# A minibinder against the Coenzyme Q-binding protein COQ10 START domain-containing protein

Target sequence: MGRWLEHTVTTKVNASVDRVWKVWSNLEAMPRWMRWIESVNLIDDDPNLTNWTLAAQGFRFNWKARIIQRVEAQQLHWESIGGLPTKGTVRFYAESDNITSVKLTVSYQLPGALAPLMEDRILGGIVVKELQSNLNRFRDLVQTD

Starting binder sequence: DIEKKLIDFIEKLKELYDKTGGKKKDKIAEAIIGALIAFIEAEKQGNKDEEAIQAKFDEIYERVINN

Backbone model:
């Protein structure tokens, strides 16, 4: 059995929670802020069923994910269907009418042989830094749109 | 085994990451992600060809060094 790895990153956005939610919940636009995500596409016009493509260095990996929980302006939770087991949760906290905190948690399971790589503090720090950079890119996108 | 090939390559990239600054760190992070993607795809296909996966890692490394 593989091991689950989990990372959490946070950013503050100078925008209302409703505006932040509107941008994030348009999942097909995710490549605009998630660097390694090449595409997210709805399947069969089902707003809760998506096809994701991860791409870097000319290599691609495709998987499906289902939206498990959608609470407007508060939370979005998704889980993969087949492929590499993954989960994602984004939560939104209205700090004021014009300031929103965004908390992103991403979890995934790797084959047991690879778990030592992801337990390494240097490698884990690199992954967290990339996730934080993506979340900050989202912040900047929302603040300039 | 292809797991060992991946582990060895990631260790090599980690060492380079520690010694590098600026935009080069971003390229090394991309290389780490690319190596993971290549490995995951090989695992999905049941492909255990060590020379093939090593060639992919070598290609990734050349992009990091030359860019």
């Amino acid at each position: 059995m593989g091991r689950w790895l989990e990372h959490t990153v946070t950013t503050k956005v100078n925008a209302s929670v409703d505006r932040v939610w509107k941008v994030w919940s348009n999942l097909e636009a995710m490549p605009r802020w998630m660097r390694w995500i090449e595409s997210v596409n709805l399947i069969d016009d089902d707003p809760n069923l998506t096809n994701w493509t991860l791409a870097a260095q000319g290599f691609r990996f495709n998987w499906k994910a289902r939206i498990i929980q959608r609470v407007e302006a508060q939370q979005l939770h998704w889980e993969s269907i087949g492929g590499l087991p993954t989960k994602g949760t984004v939560r939104f906290y209205a700090e004021s009418d014009n300031i929103t905190s965004v908390k992103l948690t991403v979890s995934y399971q790797l084959p047991g042989a690879l778990a030592p790589l992801m337990e390494d503090r240097i490698l884990g720090g690199i992954v967290v830094k990339e996730l934080q950079s993506n979340l900050n890119r989202f912040r900047d996108l929302v603040q300039t749109d | 085994d292809i797991e060992k090939k991946l582990i060895d390559f990631i260790e090599k990239l980690k060492e380079l990451y520690d010694k590098t600054g600026g935009k080069k760190k971003d390229k090394i992070a991309e290389a780490i992600i690319g190596a993971l993607i290549a490995f995951i795809e090989a695992e999905k296909q049941g492909n255990k060809d060590e020379e093939a996966i090593q060639a992919k890692f070598d290609e990734i490394y050349e992009r990091v060094i030359n860019n």

Every structure here is predicted, and every binding outcome is inferred from those structures rather than measured.

## The binder's helices near target F59 and I122

The first variant changes D to V at position 18, in binder helix 1, and I to F at position 60, in helix 3. It ranks about level with the starting design. Residue 18 only grazes target I122 in either form, and the new phenylalanine lies against target Q57 and F59, as the isoleucine does. Binder I37 loses its packing with target A55, A56 and F59, at no evident net cost. Neither edit is kept.

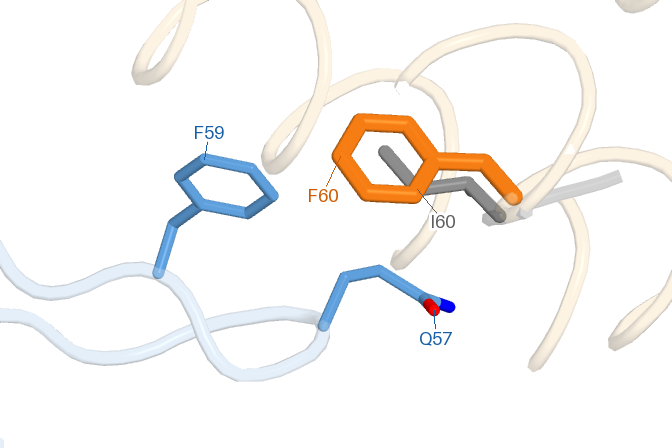
I to F at position 60, with the old side chain in gray, the new one in orange, and target Q57 and F59 in blue. These views use one predicted model apiece and draw its polar contacts as dashes; the text goes by what most predictions agree on, which may be fewer bonds.

A to I at position 38, in helix 2, also leaves the ranking essentially unchanged. Both side chains rest on F59, an aromatic residue in a target strand, so the extra bulk finds no new partner. Binder E30 meanwhile trades its contact with target W36 for one with A56 and a hydrogen bond to the backbone of Q57. The starting design remains the best design so far.

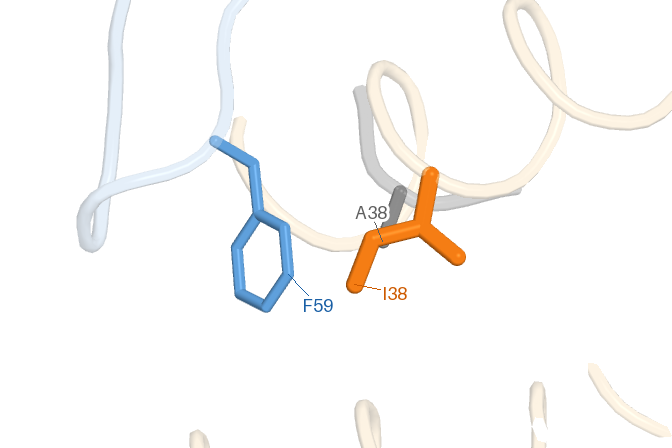
A to I at position 38, beside target F59.

Combining Y to W at position 17 with I to M at position 37 gives a poorer predicted binder. In helix 1, the tryptophan keeps the tyrosine's contact with target I126 and also reaches I122. In helix 2, the original I37 lies across the target strands, touching L54, A55, A56, F59, R60 and F61. Methionine misses A55 and A56, and binder I33 loses A56 as well. A flexible, unbranched chain may fit this surface less snugly, although the tryptophan could share the blame. Both edits are dropped.

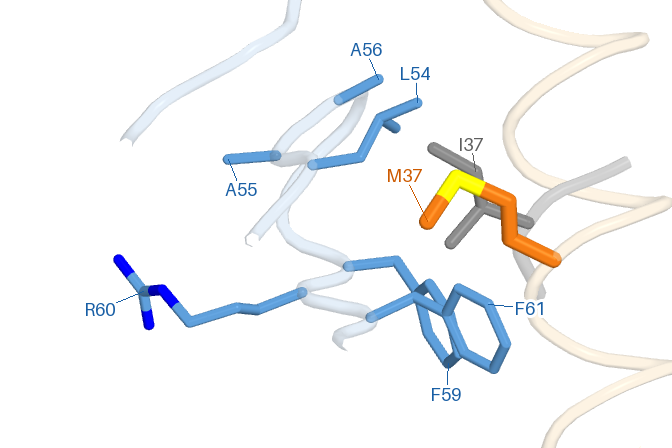
I to M at position 37, against target L54, A55, A56, F59, R60 and F61.

## The start of helix 2 and target R35, W36 and K129

With K to E at position 25 and E to D at position 30, the design ranks far higher. Binder K25 has no consistent partner, whereas E25 lies against target I126 and K129 and forms a salt bridge with that lysine. Binder E30 simply leans on target W36 and Q57. The aspartate, shorter by a methylene group, hydrogen-bonds to both and makes a salt bridge with target R35. Nearby, binder D26 gains a backbone hydrogen bond with R35, and binder A29 settles against W36.

The likely lesson is that acidic groups suit these basic target residues when they are held at a suitable distance. The edits arrive together, so neither can take the credit alone. Both are carried forward.

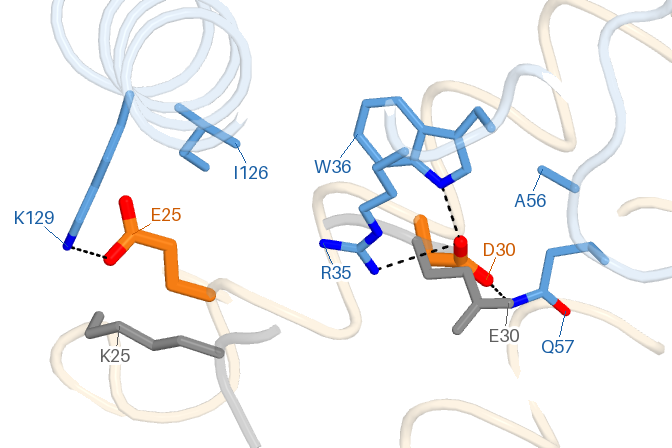
K to E at position 25 and E to D at position 30, with target R35, W36, A56, Q57, I126 and K129.

D to W at position 30 makes a much poorer predicted binder than the best design so far. The large ring spreads over target W36, L54, A56, Q57 and F59, but the aspartate's salt bridge and hydrogen bonds disappear. The binder shifts on the target, and its D26 loses both its salt bridge and its backbone hydrogen bond with target R35. Broader packing apparently cannot replace this polar network, and D30 stays.

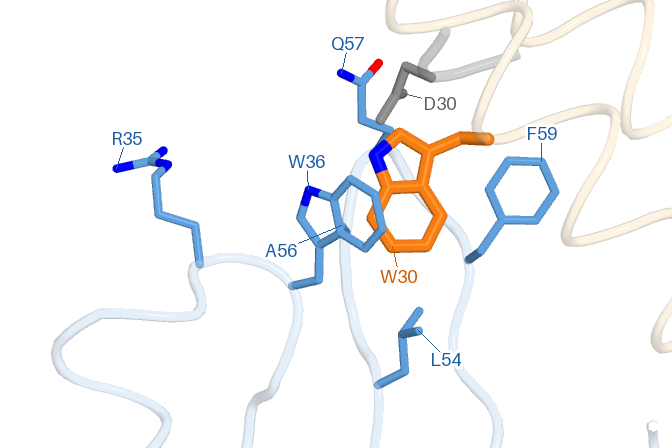
D to W at position 30, among target R35, W36, L54, A56, Q57 and F59.

The next variant pairs D to L at position 18 with A to N at position 29, and it ranks far lower. The leucine makes fuller contact with target I122. Binder A29 fits against target W36 and E130, while the asparagine leaves W36, touches I126 and hydrogen-bonds to E130. Around them, binder K14 and E25 stop packing against target D120 and I126, respectively, and binder D26 loses its backbone hydrogen bond with target R35. A larger, polar residue at 29 may unsettle its neighbours, but its effect cannot be separated from the leucine's. Neither edit is retained.

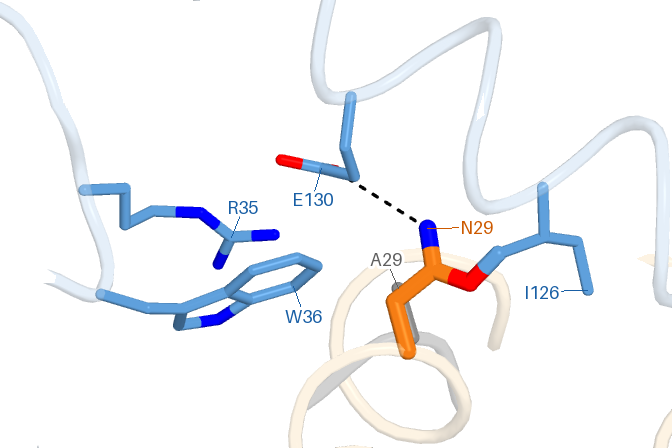
A to N at position 29, with target R35, W36, I126 and E130.

## The middle of helix 2 and the target strands

A to V at position 38 yields a better predicted binder. Valine touches target F59, just as alanine does, while binder I33 gains packing with target L54 and binder R63 with target Q57. A modest increase in nonpolar bulk may seat the helix more closely. Size alone seems an insufficient explanation, since isoleucine here makes no clear difference, albeit in the starting design. V38 joins the best design so far.

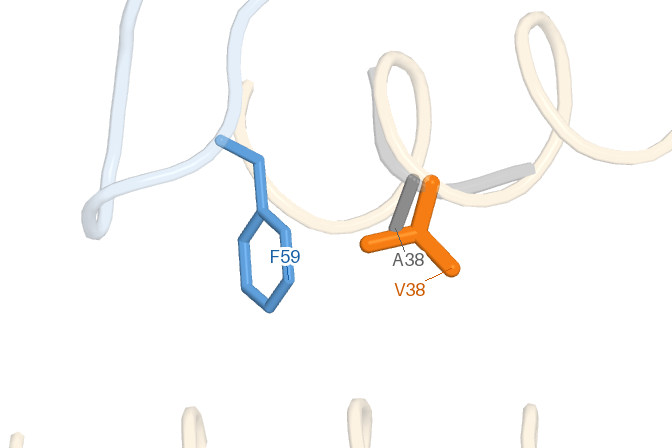
A to V at position 38, next to target F59.

The ranking falls when Y to H at position 17 is combined with I to L at position 37. Histidine touches target I122 and I126, as the tyrosine now does. Leucine has the same atoms as isoleucine but branches farther from the backbone, and it keeps target L54, A55, A56 and F59 while losing R60 and F61. Binder E41 and K44 come into contact with F61, and binder I33 loses target L54. Side-chain shape at 37 may therefore matter, though the histidine could also contribute. The variant is set aside.

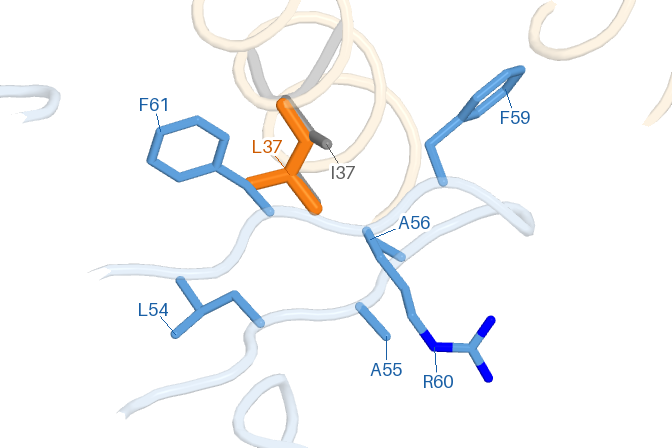
I to L at position 37, over target L54, A55, A56, F59, R60 and F61.

On its own, I to T at position 37 ranks lower. Threonine branches at the same carbon as isoleucine, but it is smaller and carries a hydroxyl group. It still meets target L54, F59, R60 and F61, yet no longer reaches A55 or A56. This isolated edit shows that position 37 matters, probably because the largely nonpolar patch favors fuller hydrophobic coverage. I37 is retained.

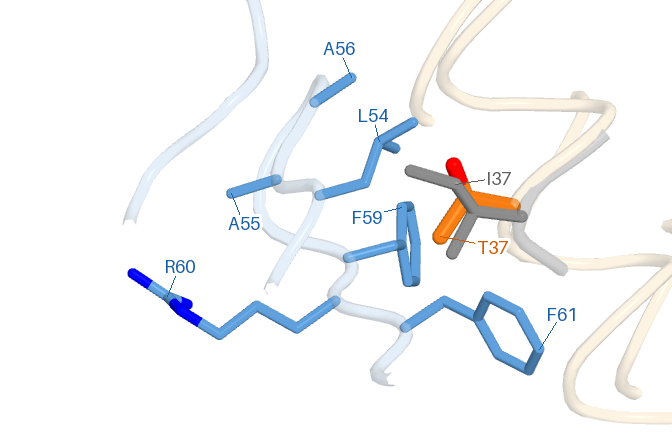
I to T at position 37, facing target L54, A55, A56, F59, R60 and F61.

## The target helices and the area around F61

I to Y at position 7, together with I to L at position 40, ranks higher. In helix 1, binder I7 contacts target A113 and L114, whereas the tyrosine lies against L114 and L117, whose nonpolar side chains suit an aromatic ring. In helix 2, L40 keeps the isoleucine's partners, target F61 and L84. One turn along, binder K44 gains contact with F61 and a hydrogen bond to target N62, although binder K14 and D30 lose some packing. Either edit could be responsible for the gain, and both pass into the best design so far.

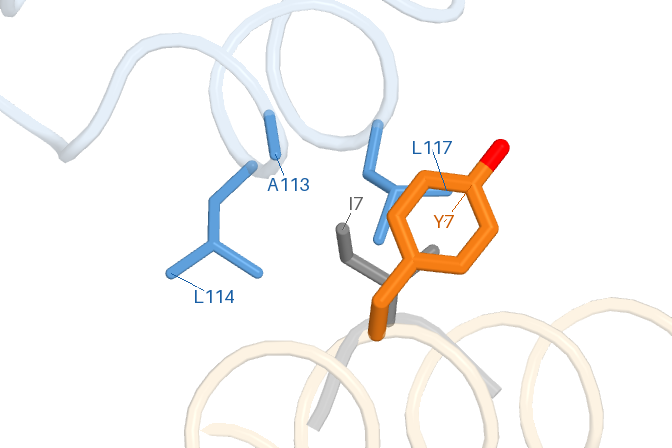
I to Y at position 7, alongside target A113, L114 and L117.

I to V at position 28 makes no appreciable difference to the ranking. Either side chain at this helix 2 position only brushes target I126, so removing a methyl group takes little from the interface. Helix 1 makes small adjustments, including a new hydrogen bond from binder E3 to the backbone of target A113, without a net benefit. I28 stays.

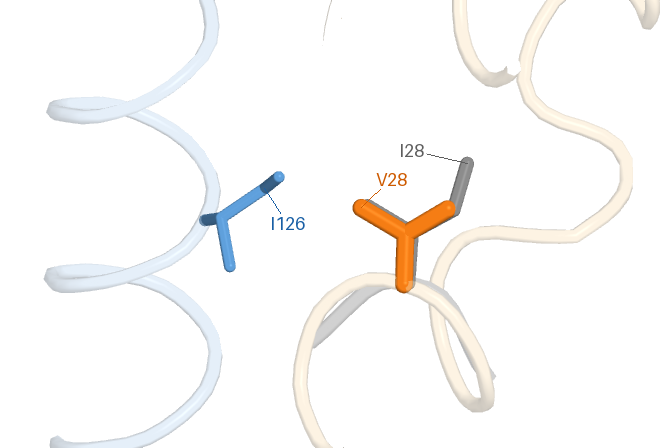
I to V at position 28, near target I126.

I to W at position 28 produces a poorer predicted binder. The tryptophan packs against target L123 and I126, engaging them more than isoleucine does. Elsewhere, however, binder Y7, Y17 and I33 lose their respective contacts with target L114, I126 and L54. Since valine is tolerated here, the ring's bulk is the plausible problem: making room for it may disturb the fit across the interface. The edit is discarded.

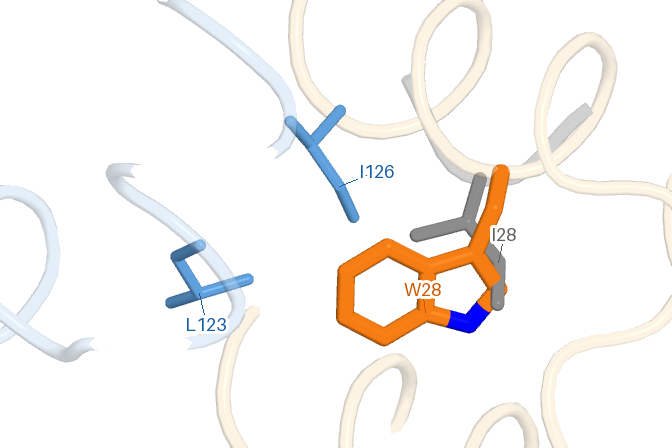
I to W at position 28, with target L123 and I126.

A variant carrying Y to V at position 7 and E to K at position 11 ranks on a par with the best design so far. Valine contacts target A113 and L114 instead of L114 and L117, and residue 11 touches L117 with either charge. Binder K14 loses its salt bridge to target D120 but gains packing with target I122 and L123. These changes may offset one another, and they suggest that an aromatic ring at 7 is not essential. Y7 and E11 remain.

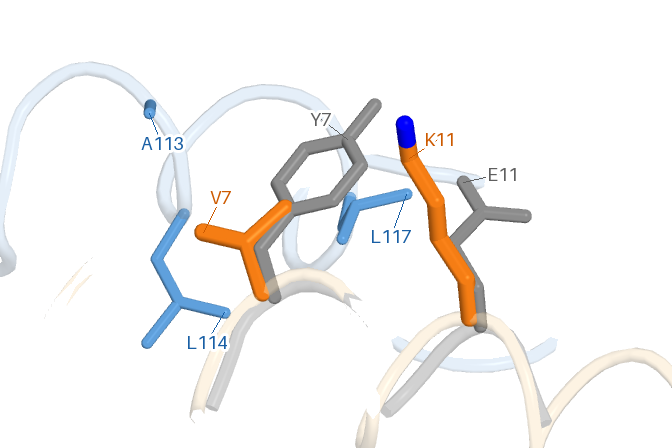
Y to V at position 7 and E to K at position 11, beside target A113, L114 and L117.

## Around target W36 and Q57, and out to L117

I to G at position 33 plus I to W at position 37 sends the design far lower in the ranking. Binder I33 covers target W36, L54 and A56, whereas glycine, lacking a side chain, scarcely reaches this surface. The tryptophan keeps all the partners of I37 and adds target W36 and W63, yet binder E25 loses target I126 and binder D26 loses its backbone hydrogen bond with target R35. Lost hydrophobic packing, glycine's tendency to destabilize helices and crowding by the ring are all possible causes. Neither edit is carried forward.

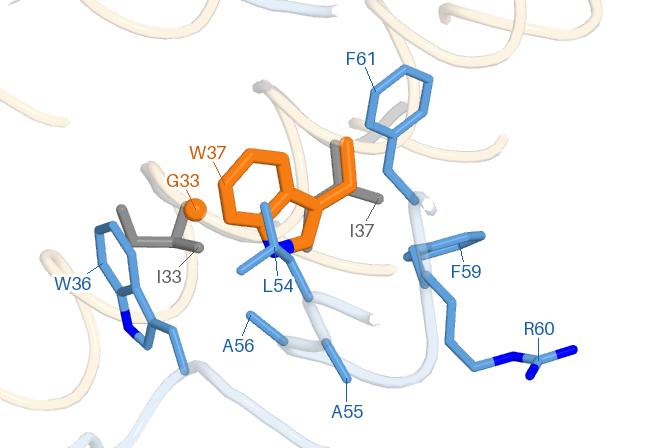
I to G at position 33 and I to W at position 37, with target W36, L54, A55, A56, F59, R60, F61 and W63.

Making G to K at position 34 along with I to V at position 37 also gives a much poorer predicted binder. Binder G34 lies just at the edge of contact with target A56, Q57 and F59. Lysine presses against these residues and hydrogen-bonds to Q57, while binder D30 loses its own hydrogen bond to Q57. The valine keeps target F59, R60 and F61 but falls short of L54, A55 and A56. The lysine may crowd a close approach, the valine may be too small, or both. G34 and I37 are kept.

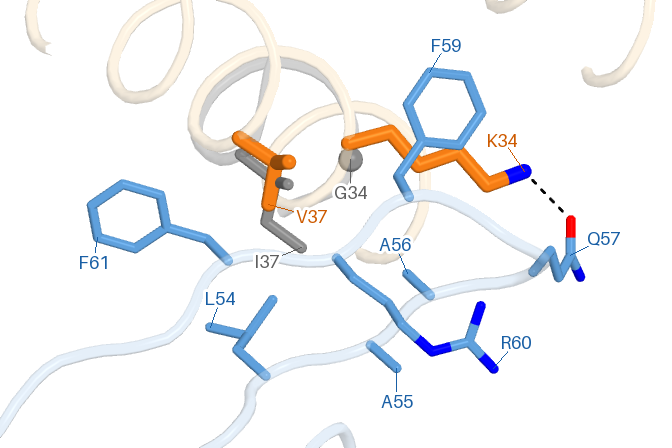
G to K at position 34 and I to V at position 37, against target L54, A55, A56, Q57, F59, R60 and F61.

After E to K at position 11 and A to G at position 31, the ranking hardly moves. Binder E11 rests on target L117, which the lysine only skims, and residue 31 has marginal contact with target Q57 as either alanine or glycine. This is another variant in which reversing the charge at 11 has no clear consequence, suggesting that the position has little charge preference. The best design so far is unchanged.

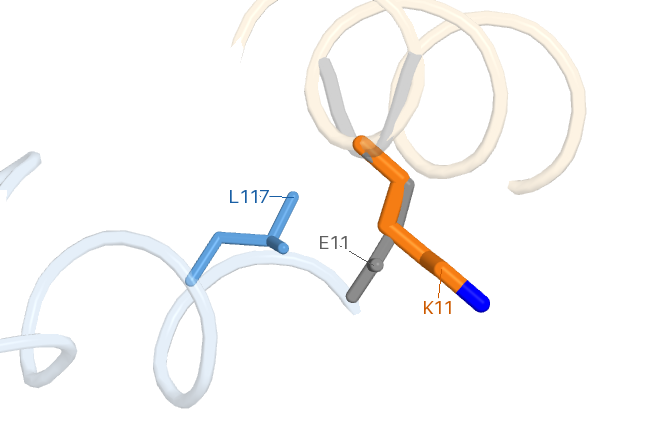
E to K at position 11, near target L117.

I to V at position 60 gives a comparable predicted binder. The shorter side chain in helix 3 keeps target Q57 but loses F59. That contact appears dispensable, perhaps because binder I37, V38 and K56 also surround F59. The edit is not adopted.

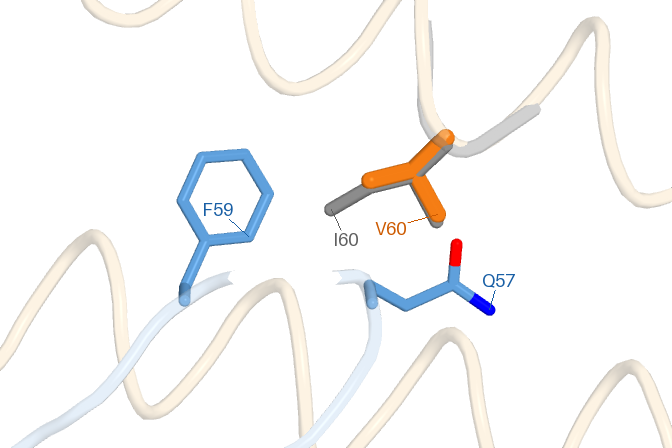
I to V at position 60, with target Q57 and F59.

The variant with D to E at position 26 and D to S at position 30 ranks lower. Binder E26 preserves the salt bridge to target R35 and is no longer close to the like charge of target E130, but the backbone hydrogen bond with R35 is gone. Serine at 30 still hydrogen-bonds to target Q57 and touches W36. Being neutral, it cannot form a salt bridge with R35, and it also lacks the hydrogen bond to W36. A thinner polar network is the likely cause, with each edit's share unknown. Both aspartates stay.

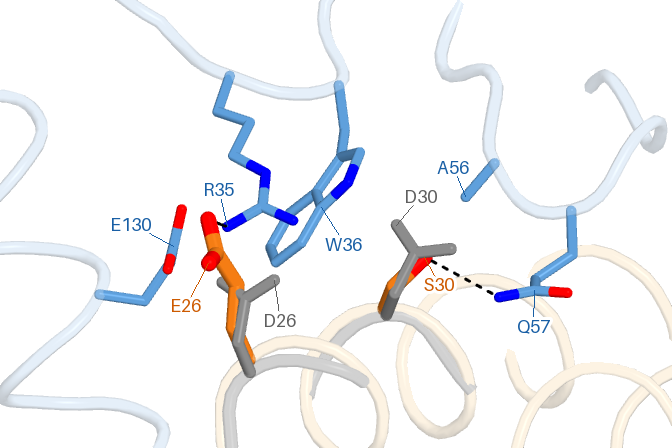
D to E at position 26 and D to S at position 30, among target R35, W36, A56, Q57 and E130.

## The interface as a whole

The best design overall is: DIEKKLYDFIEKLKELYDKTGGKKEDKIADAIIGALIVFLEAEKQGNKDEEAIQAKFDEIYERVINN

It ranks far higher than the starting design and carries I to Y at position 7, K to E at position 25, E to D at position 30, A to V at position 38 and I to L at position 40. Its interface is predicted with confidence.

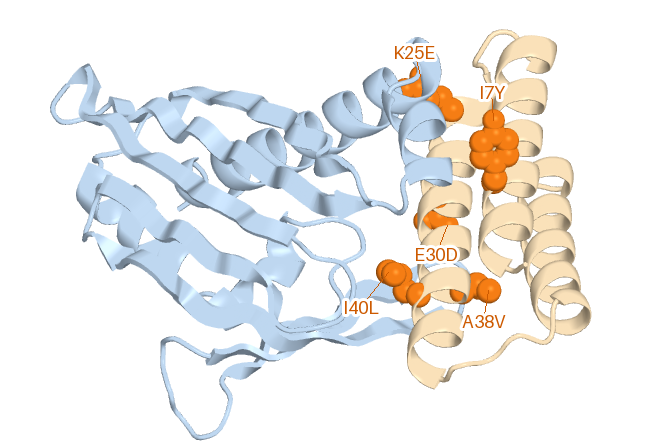
The whole final complex, with the target in pale blue, the binder in pale orange and the side chains that differ from the start as orange spheres.

The predictions favor an interface carried mainly by helix 2, beginning with an acidic group of residues. Binder E25 pairs with target K129, binder D26 and D30 pair with target R35, and D30 also hydrogen-bonds to target W36 and Q57. Farther along, they favor medium-sized, branched hydrophobic side chains against the target strands: I33, I37, V38 and L40. Every variant that replaces I37 ranks lower, although only threonine is tested alone.

The flanking helices appear more tolerant. Helix 1 offers a largely nonpolar residue at 7 to target L114, and Y17 to target I122 and I126, while position 11 accepts either charge. In helix 3, position 60 accepts several hydrophobic side chains.

The predictions argue against tryptophan at binder positions 28 and 30, and against thinning the polar network around target R35. On the less certain evidence of paired edits, they also favor keeping positions 29 and 34 small and avoiding glycine at 33. A larger side chain that touches more of this target often comes with losses elsewhere, so the favored residue is one that fits while leaving its neighbours' contacts in place.